# Nanobody variants against a Zooshikella recombinase-like domain-containing protein

The target is a recombinase-like domain-containing protein from Zooshikella.

Target sequence: MKDLKVEVKKRSAKSDQHAAEVDEQRRHAIQRLLKKHHNIKQVCQKLNEQAVTSPDGQPWHYEMLVAECQRLKIALH

Starting nanobody, numbered sequentially along the chain: QVQLVESGGGSVQAGGSLRLSCAASGSLSSFDYVAWFRQAPGKGREGVAVISKGKGYADAVKGRFTISQDNAKNTLYLQMNSLKPEDTAMYYCAAYNDFGSDSDSDSNGYNVYWGQGTQVTVSS

All structures and changes in binding described here are computed predictions, not measurements.

## CDR2 beside target residues 49 to 51

The first variant, A58S, leaves predicted binding about the same. The binder's Ala58 only grazes Ala51 in a target loop, and serine brushes both Ala51 and Gln50. The added hydroxyl finds no hydrogen bond to the target, and the starting design remains the running best.

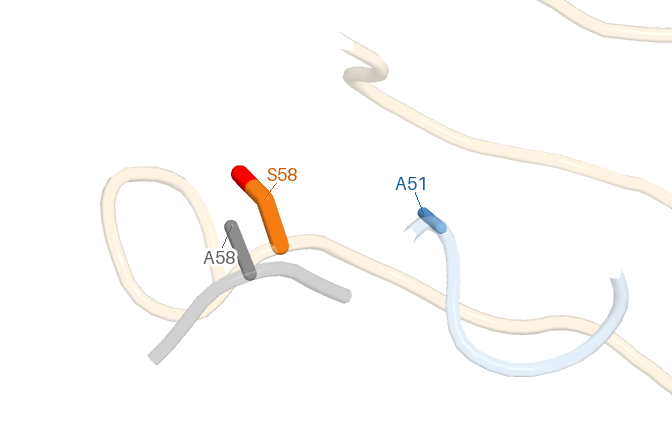
A58S beside target Ala51, with the old side chain in gray, the new one in orange and target residues in blue. Here and below, any dashes link polar atoms that lie close in one sampled model; the text follows the consensus of the predictions, so the two can differ.

S52L is predicted to weaken binding greatly. The binder's Ser52 lies at the fringe of the target's helical Glu49, and with leucine there is no reliable bound structure. A bulky, nonpolar group may fit poorly beside that carboxylate. Serine stays.

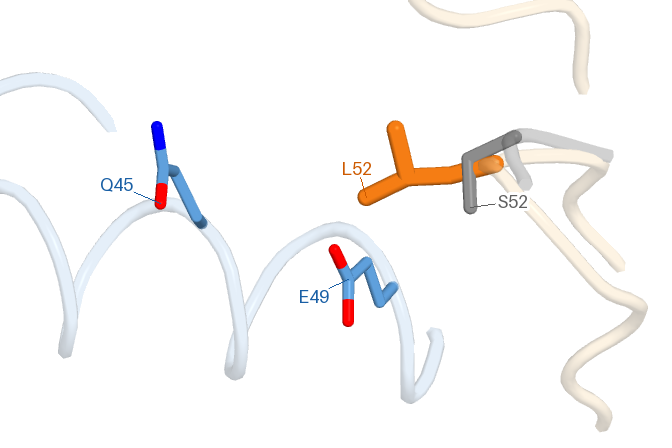
S52L overlaid on the earlier design's pose, with target Gln45 and Glu49.

## CDR3 between the target's helices and loop

For G100Q, the predicted effect is strongly negative. The binder's Gly100 makes only glancing contact with target Lys41, and the glutamine variant cannot be placed with confidence. The contacts do not reveal why, and glycine is retained.

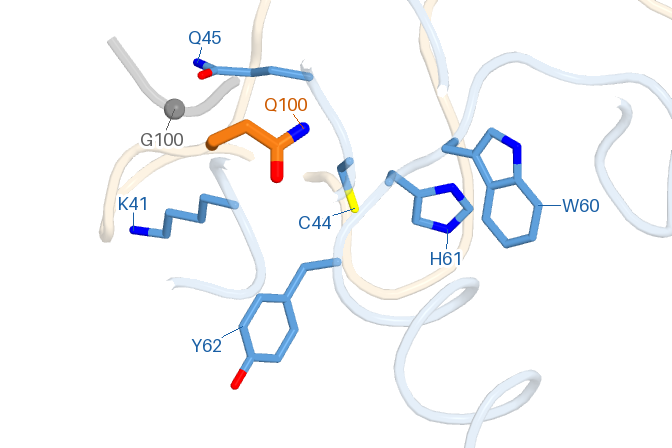
G100Q with target Lys41, Cys44, Gln45, Trp60, His61 and Tyr62.

With Y96W, the modelled interaction gets much stronger. The binder's Tyr96 rests on Pro59 in the target loop, while tryptophan keeps that contact and also reaches Asn48 on the helix. The larger ring system probably bridges the two surfaces. The backbone of framework Gly47 also gains a hydrogen bond to target Thr53. This variant becomes the running best.

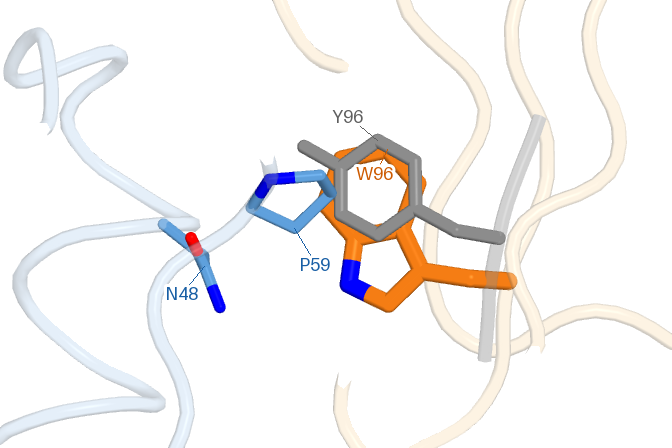
Y96W with target Asn48 and Pro59.

## CDR1 and neighboring parts of CDR2 and CDR3

Y33F and D104S together come out ahead in the prediction. In CDR1, Tyr33 lies against target Asn48, and phenylalanine covers Glu49 as well. In CDR3, Asp104 skims target Lys41, whereas serine has no lasting contact. Elsewhere, the binder's Phe99 gains packing on Pro59 and Trp60, and its Tyr110 forms a hydrogen bond to Glu63. The benefit cannot be assigned to either replacement alone, and both are carried forward.

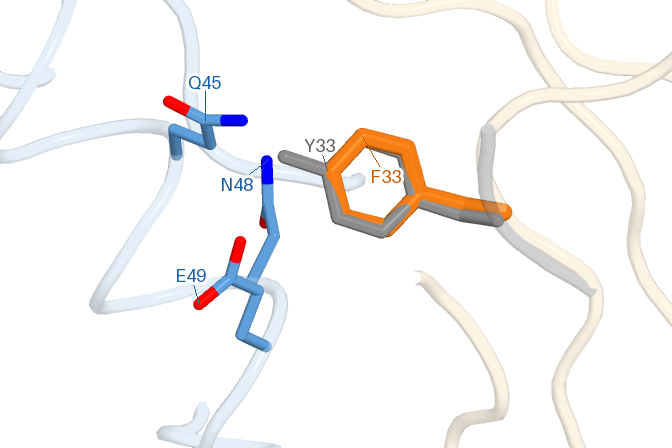
Y33F with target Gln45, Asn48 and Glu49.

The pair Y57K and Y110H is predicted to diminish binding sharply. In CDR2, lysine gives up Tyr57's light contact with target Gln50 and Ala51. In CDR3, histidine packs against target His61 and hydrogen-bonds to it, but lacks Tyr110's contacts with Glu63. The binder's Phe99 also leaves Pro59 and Trp60. New CDR2 contacts, including a salt bridge from Lys55 to target Glu49, apparently do not compensate. Either replacement could be responsible, and neither is kept.

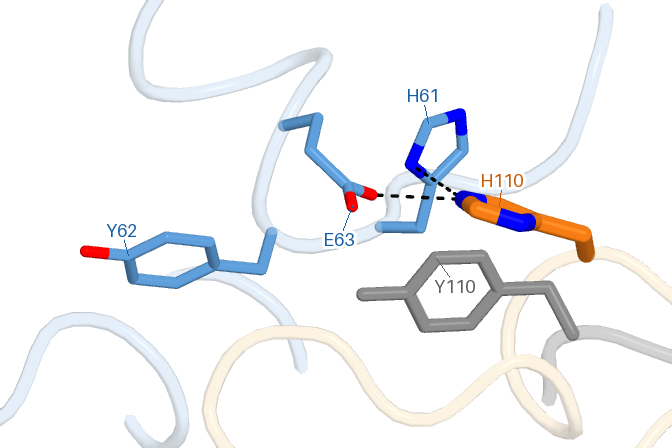
Y110H with target His61, Tyr62 and Glu63.

Y110F comes out behind the running best in the prediction. Phenylalanine keeps the packing on target His61 and adds Pro59, but without a hydroxyl it cannot hydrogen-bond to Glu63. The binder's Phe33 shifts from Asn48 and Glu49 to Gln45, and its Gly47 loses the bond to Thr53, although Ser52 gains one to Glu49. The tyrosine hydroxyl may help hold the whole interface in register, and Tyr110 stays.

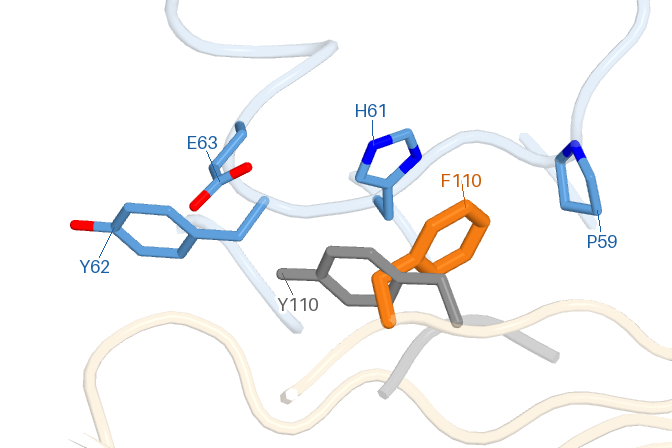
Y110F with target Pro59, His61, Tyr62 and Glu63.

## CDR2 facing Glu49 and Ala51

V50K makes the modelled interaction far weaker. The binder's Val50 sits against target Ala51, a small nonpolar pairing, and lysine yields no dependable pose. A long, charged side chain probably suits this spot poorly, even with the acidic Glu49 nearby. The replacement is dropped.

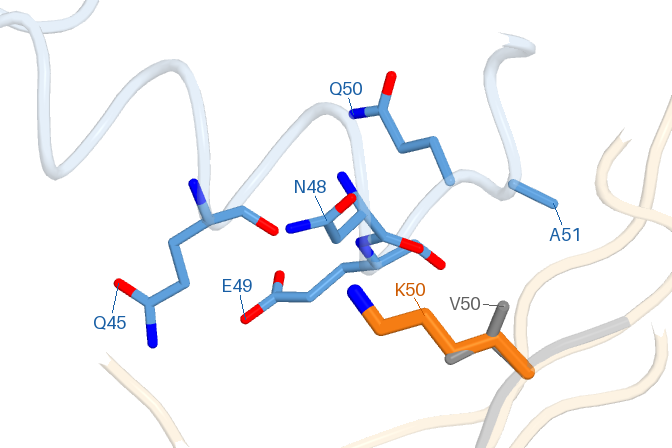
V50K overlaid on the earlier design's pose, with target Gln45, Asn48, Glu49, Gln50 and Ala51.

The predicted effect of V50S is also strongly negative. Serine trades the packing on target Ala51 for a hydrogen bond to the backbone of Asn48. The binder's Ser52 and Tyr110 gain hydrogen bonds too, but Gly47 loses its bond to Thr53, and Phe99 comes off Pro59 and Trp60. Both variants at position 50 suggest that compact nonpolar packing matters more here than polar contacts, and valine stays.

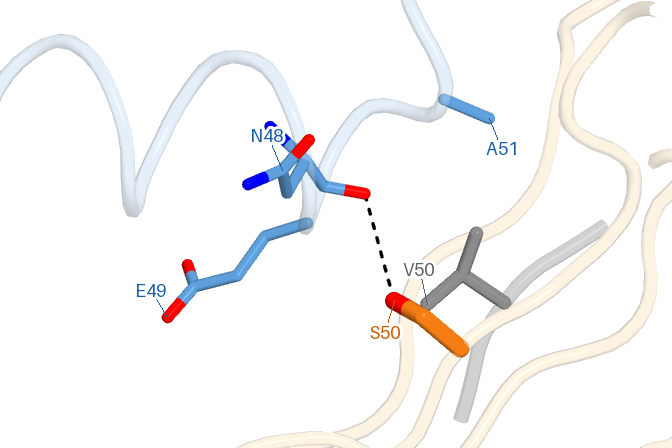
V50S with target Asn48, Glu49 and Ala51.

G56R is predicted to weaken binding severely. The binder's Gly56 lightly touches target Glu49 and Ala51, and with arginine the complex has no trustworthy arrangement. The loop may need glycine's small size or backbone freedom more than a charge to complement Glu49. The running best is unchanged.

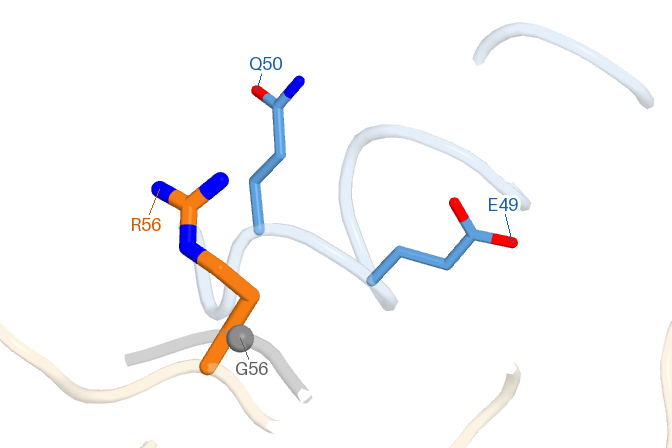
G56R with target Glu49 and Gln50.

## Around Lys41, Glu49 and His61

G100Y is predicted to boost binding. Where the binder's glycine merely grazes target Lys41, tyrosine packs against Lys41, His61 and Tyr62 and forms a hydrogen bond to the Tyr62 backbone. Since glutamine fares badly here, the gain probably depends on a ring with a polar tip and not simply on added size. Framework Phe37 loses its contact with target Pro59, but this variant becomes the running best.

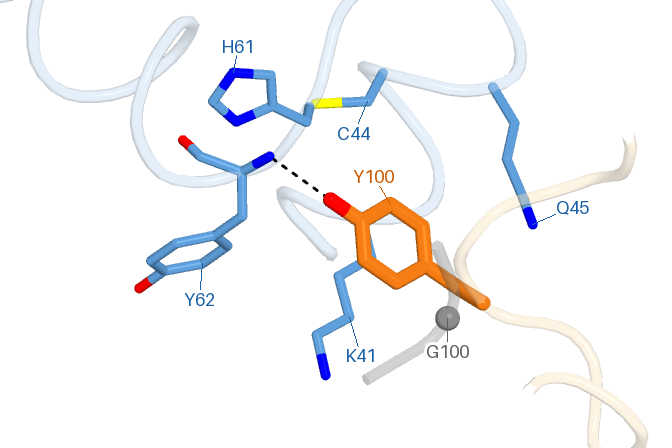
G100Y with target Lys41, Cys44, Gln45, His61 and Tyr62.

S52T falls far behind in the prediction. Threonine presses on target Glu49, which serine only brushes, and the binder's Val50 now meets Glu49 too. However, Arg45 loses packing on target Gly57, Asp98 loses packing on Gln45, and Gly47 loses its bond to Thr53. Taken with the leucine variant, this suggests that even one extra methyl group at position 52 nudges the binder out of place. Serine is kept.

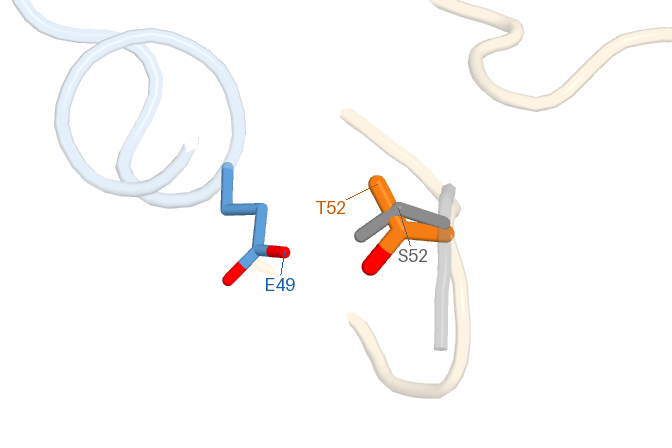
S52T with target Glu49.

With Y110N, the modelled interaction gets much weaker. The binder's Tyr110 lies on target His61 and hydrogen-bonds to Glu63, while the shorter asparagine holds no stable contact. Phe99 also loses target Pro59, and Tyr100 loses both Lys41 and its bond to the Tyr62 backbone. Alongside the phenylalanine variant, this implies that position 110 needs both ring and hydroxyl, so tyrosine remains.

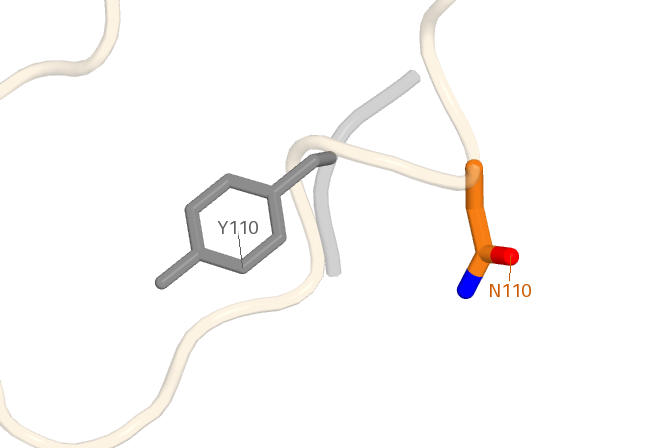
Y110N with the old binder overlaid on the new pose and no target residue close enough to be drawn.

## Rings along the Asn48 helix and the Pro59 loop

W96Y is predicted to diminish binding greatly. The binder's Trp96 spans target Asn48 and Pro59, and restoring tyrosine leaves the pose uncertain. This agrees with the earlier inference that the larger ring bridges helix and loop, and tryptophan is retained.

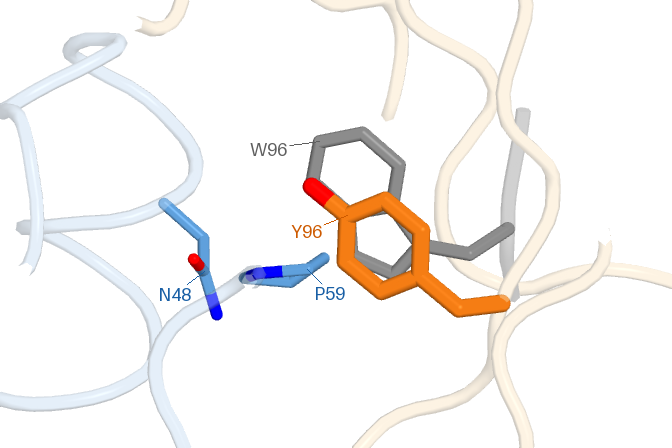
W96Y with target Asn48 and Pro59.

For F33T combined with Y100E, the predicted effect is heavily negative. The binder gives up the ring that covers target Asn48 and Glu49 along with the one that meets Lys41, His61 and Tyr62, and no convincing complex emerges. Losing this much aromatic surface is a plausible cause, though the two replacements cannot be judged separately. Neither is carried forward.

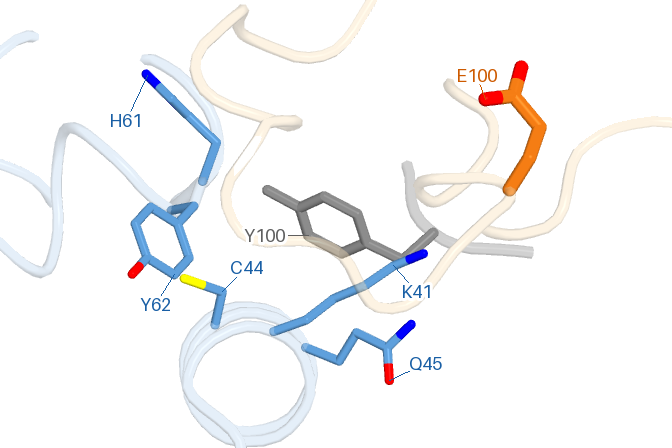
Y100E with target Lys41, Cys44, Gln45, His61 and Tyr62.

Y100F comes out far behind in the prediction. Phenylalanine packs on target Lys41 and Gln45, abandoning His61, Tyr62 and the hydrogen bond to the Tyr62 backbone. The binder's Phe37 regains Pro59 as Phe99 loses it, and Tyr110 trades its bond to Glu63 for one to the Trp60 backbone. The hydroxyl probably steers the ring toward Tyr62, and Tyr100 stays.

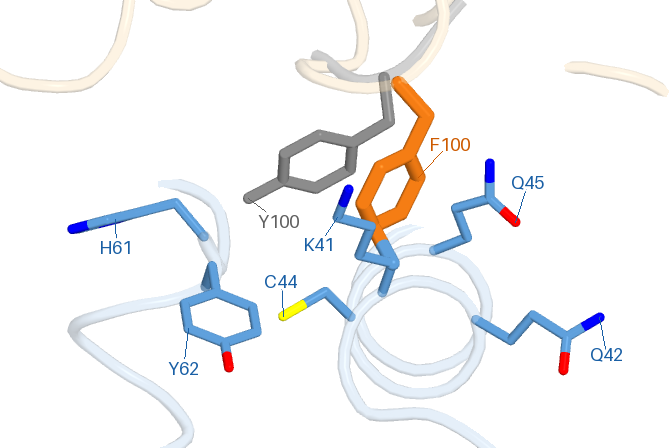
Y100F with target Lys41, Gln42, Cys44, Gln45, His61 and Tyr62.

## What the predictions favor for this target

The best design overall carries Y33F, Y96W, G100Y and D104S. It has a confidently modelled interface and is predicted to bind much more strongly than the starting nanobody.

Final sequence: QVQLVESGGGSVQAGGSLRLSCAASGSLSSFDFVAWFRQAPGKGREGVAVISKGKGYADAVKGRFTISQDNAKNTLYLQMNSLKPEDTAMYYCAAWNDFYSDSSSDSNGYNVYWGQGTQVTVSS

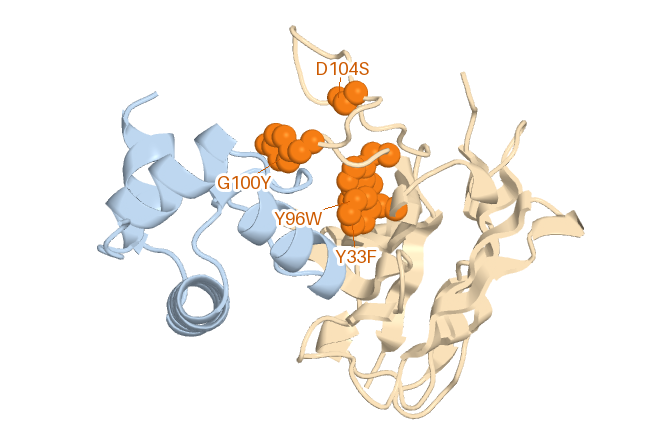
The final complex, with the target in pale blue, the binder in pale orange and side chains that differ from the start as orange spheres.

The predictions favor aromatic side chains across the target's Lys41 to Glu49 helical face and its Pro59 to Glu63 stretch. Binder position 96 prefers tryptophan, which reaches both Asn48 and Pro59. Positions 100 and 110 prefer tyrosine, whose ring packs on His61 and whose hydroxyl appears to secure it to the Tyr62 backbone or to Glu63, respectively. Phe33 covers Asn48 and Glu49, although its individual benefit is not established.

Several unvaried binder residues complete the modelled interface. Phe99 and Val112 meet target Pro59, and Asp98 hydrogen-bonds to Gln45. From the framework, Arg45, Gly47 and Trp114 hydrogen-bond to Gly57, Thr53 and Gln58, while Lys43 and Glu46 rest on His18 and Thr53.

In CDR2, the predictions favor small residues: nonpolar valine at 50, serine at 52 and glycine at 56, with alanine or serine at 58. They argue against added bulk or long basic side chains beside target Glu49 and Ala51, against removing the hydroxyl at binder position 100 or 110, and against new hydrogen bonds that come at the cost of established packing.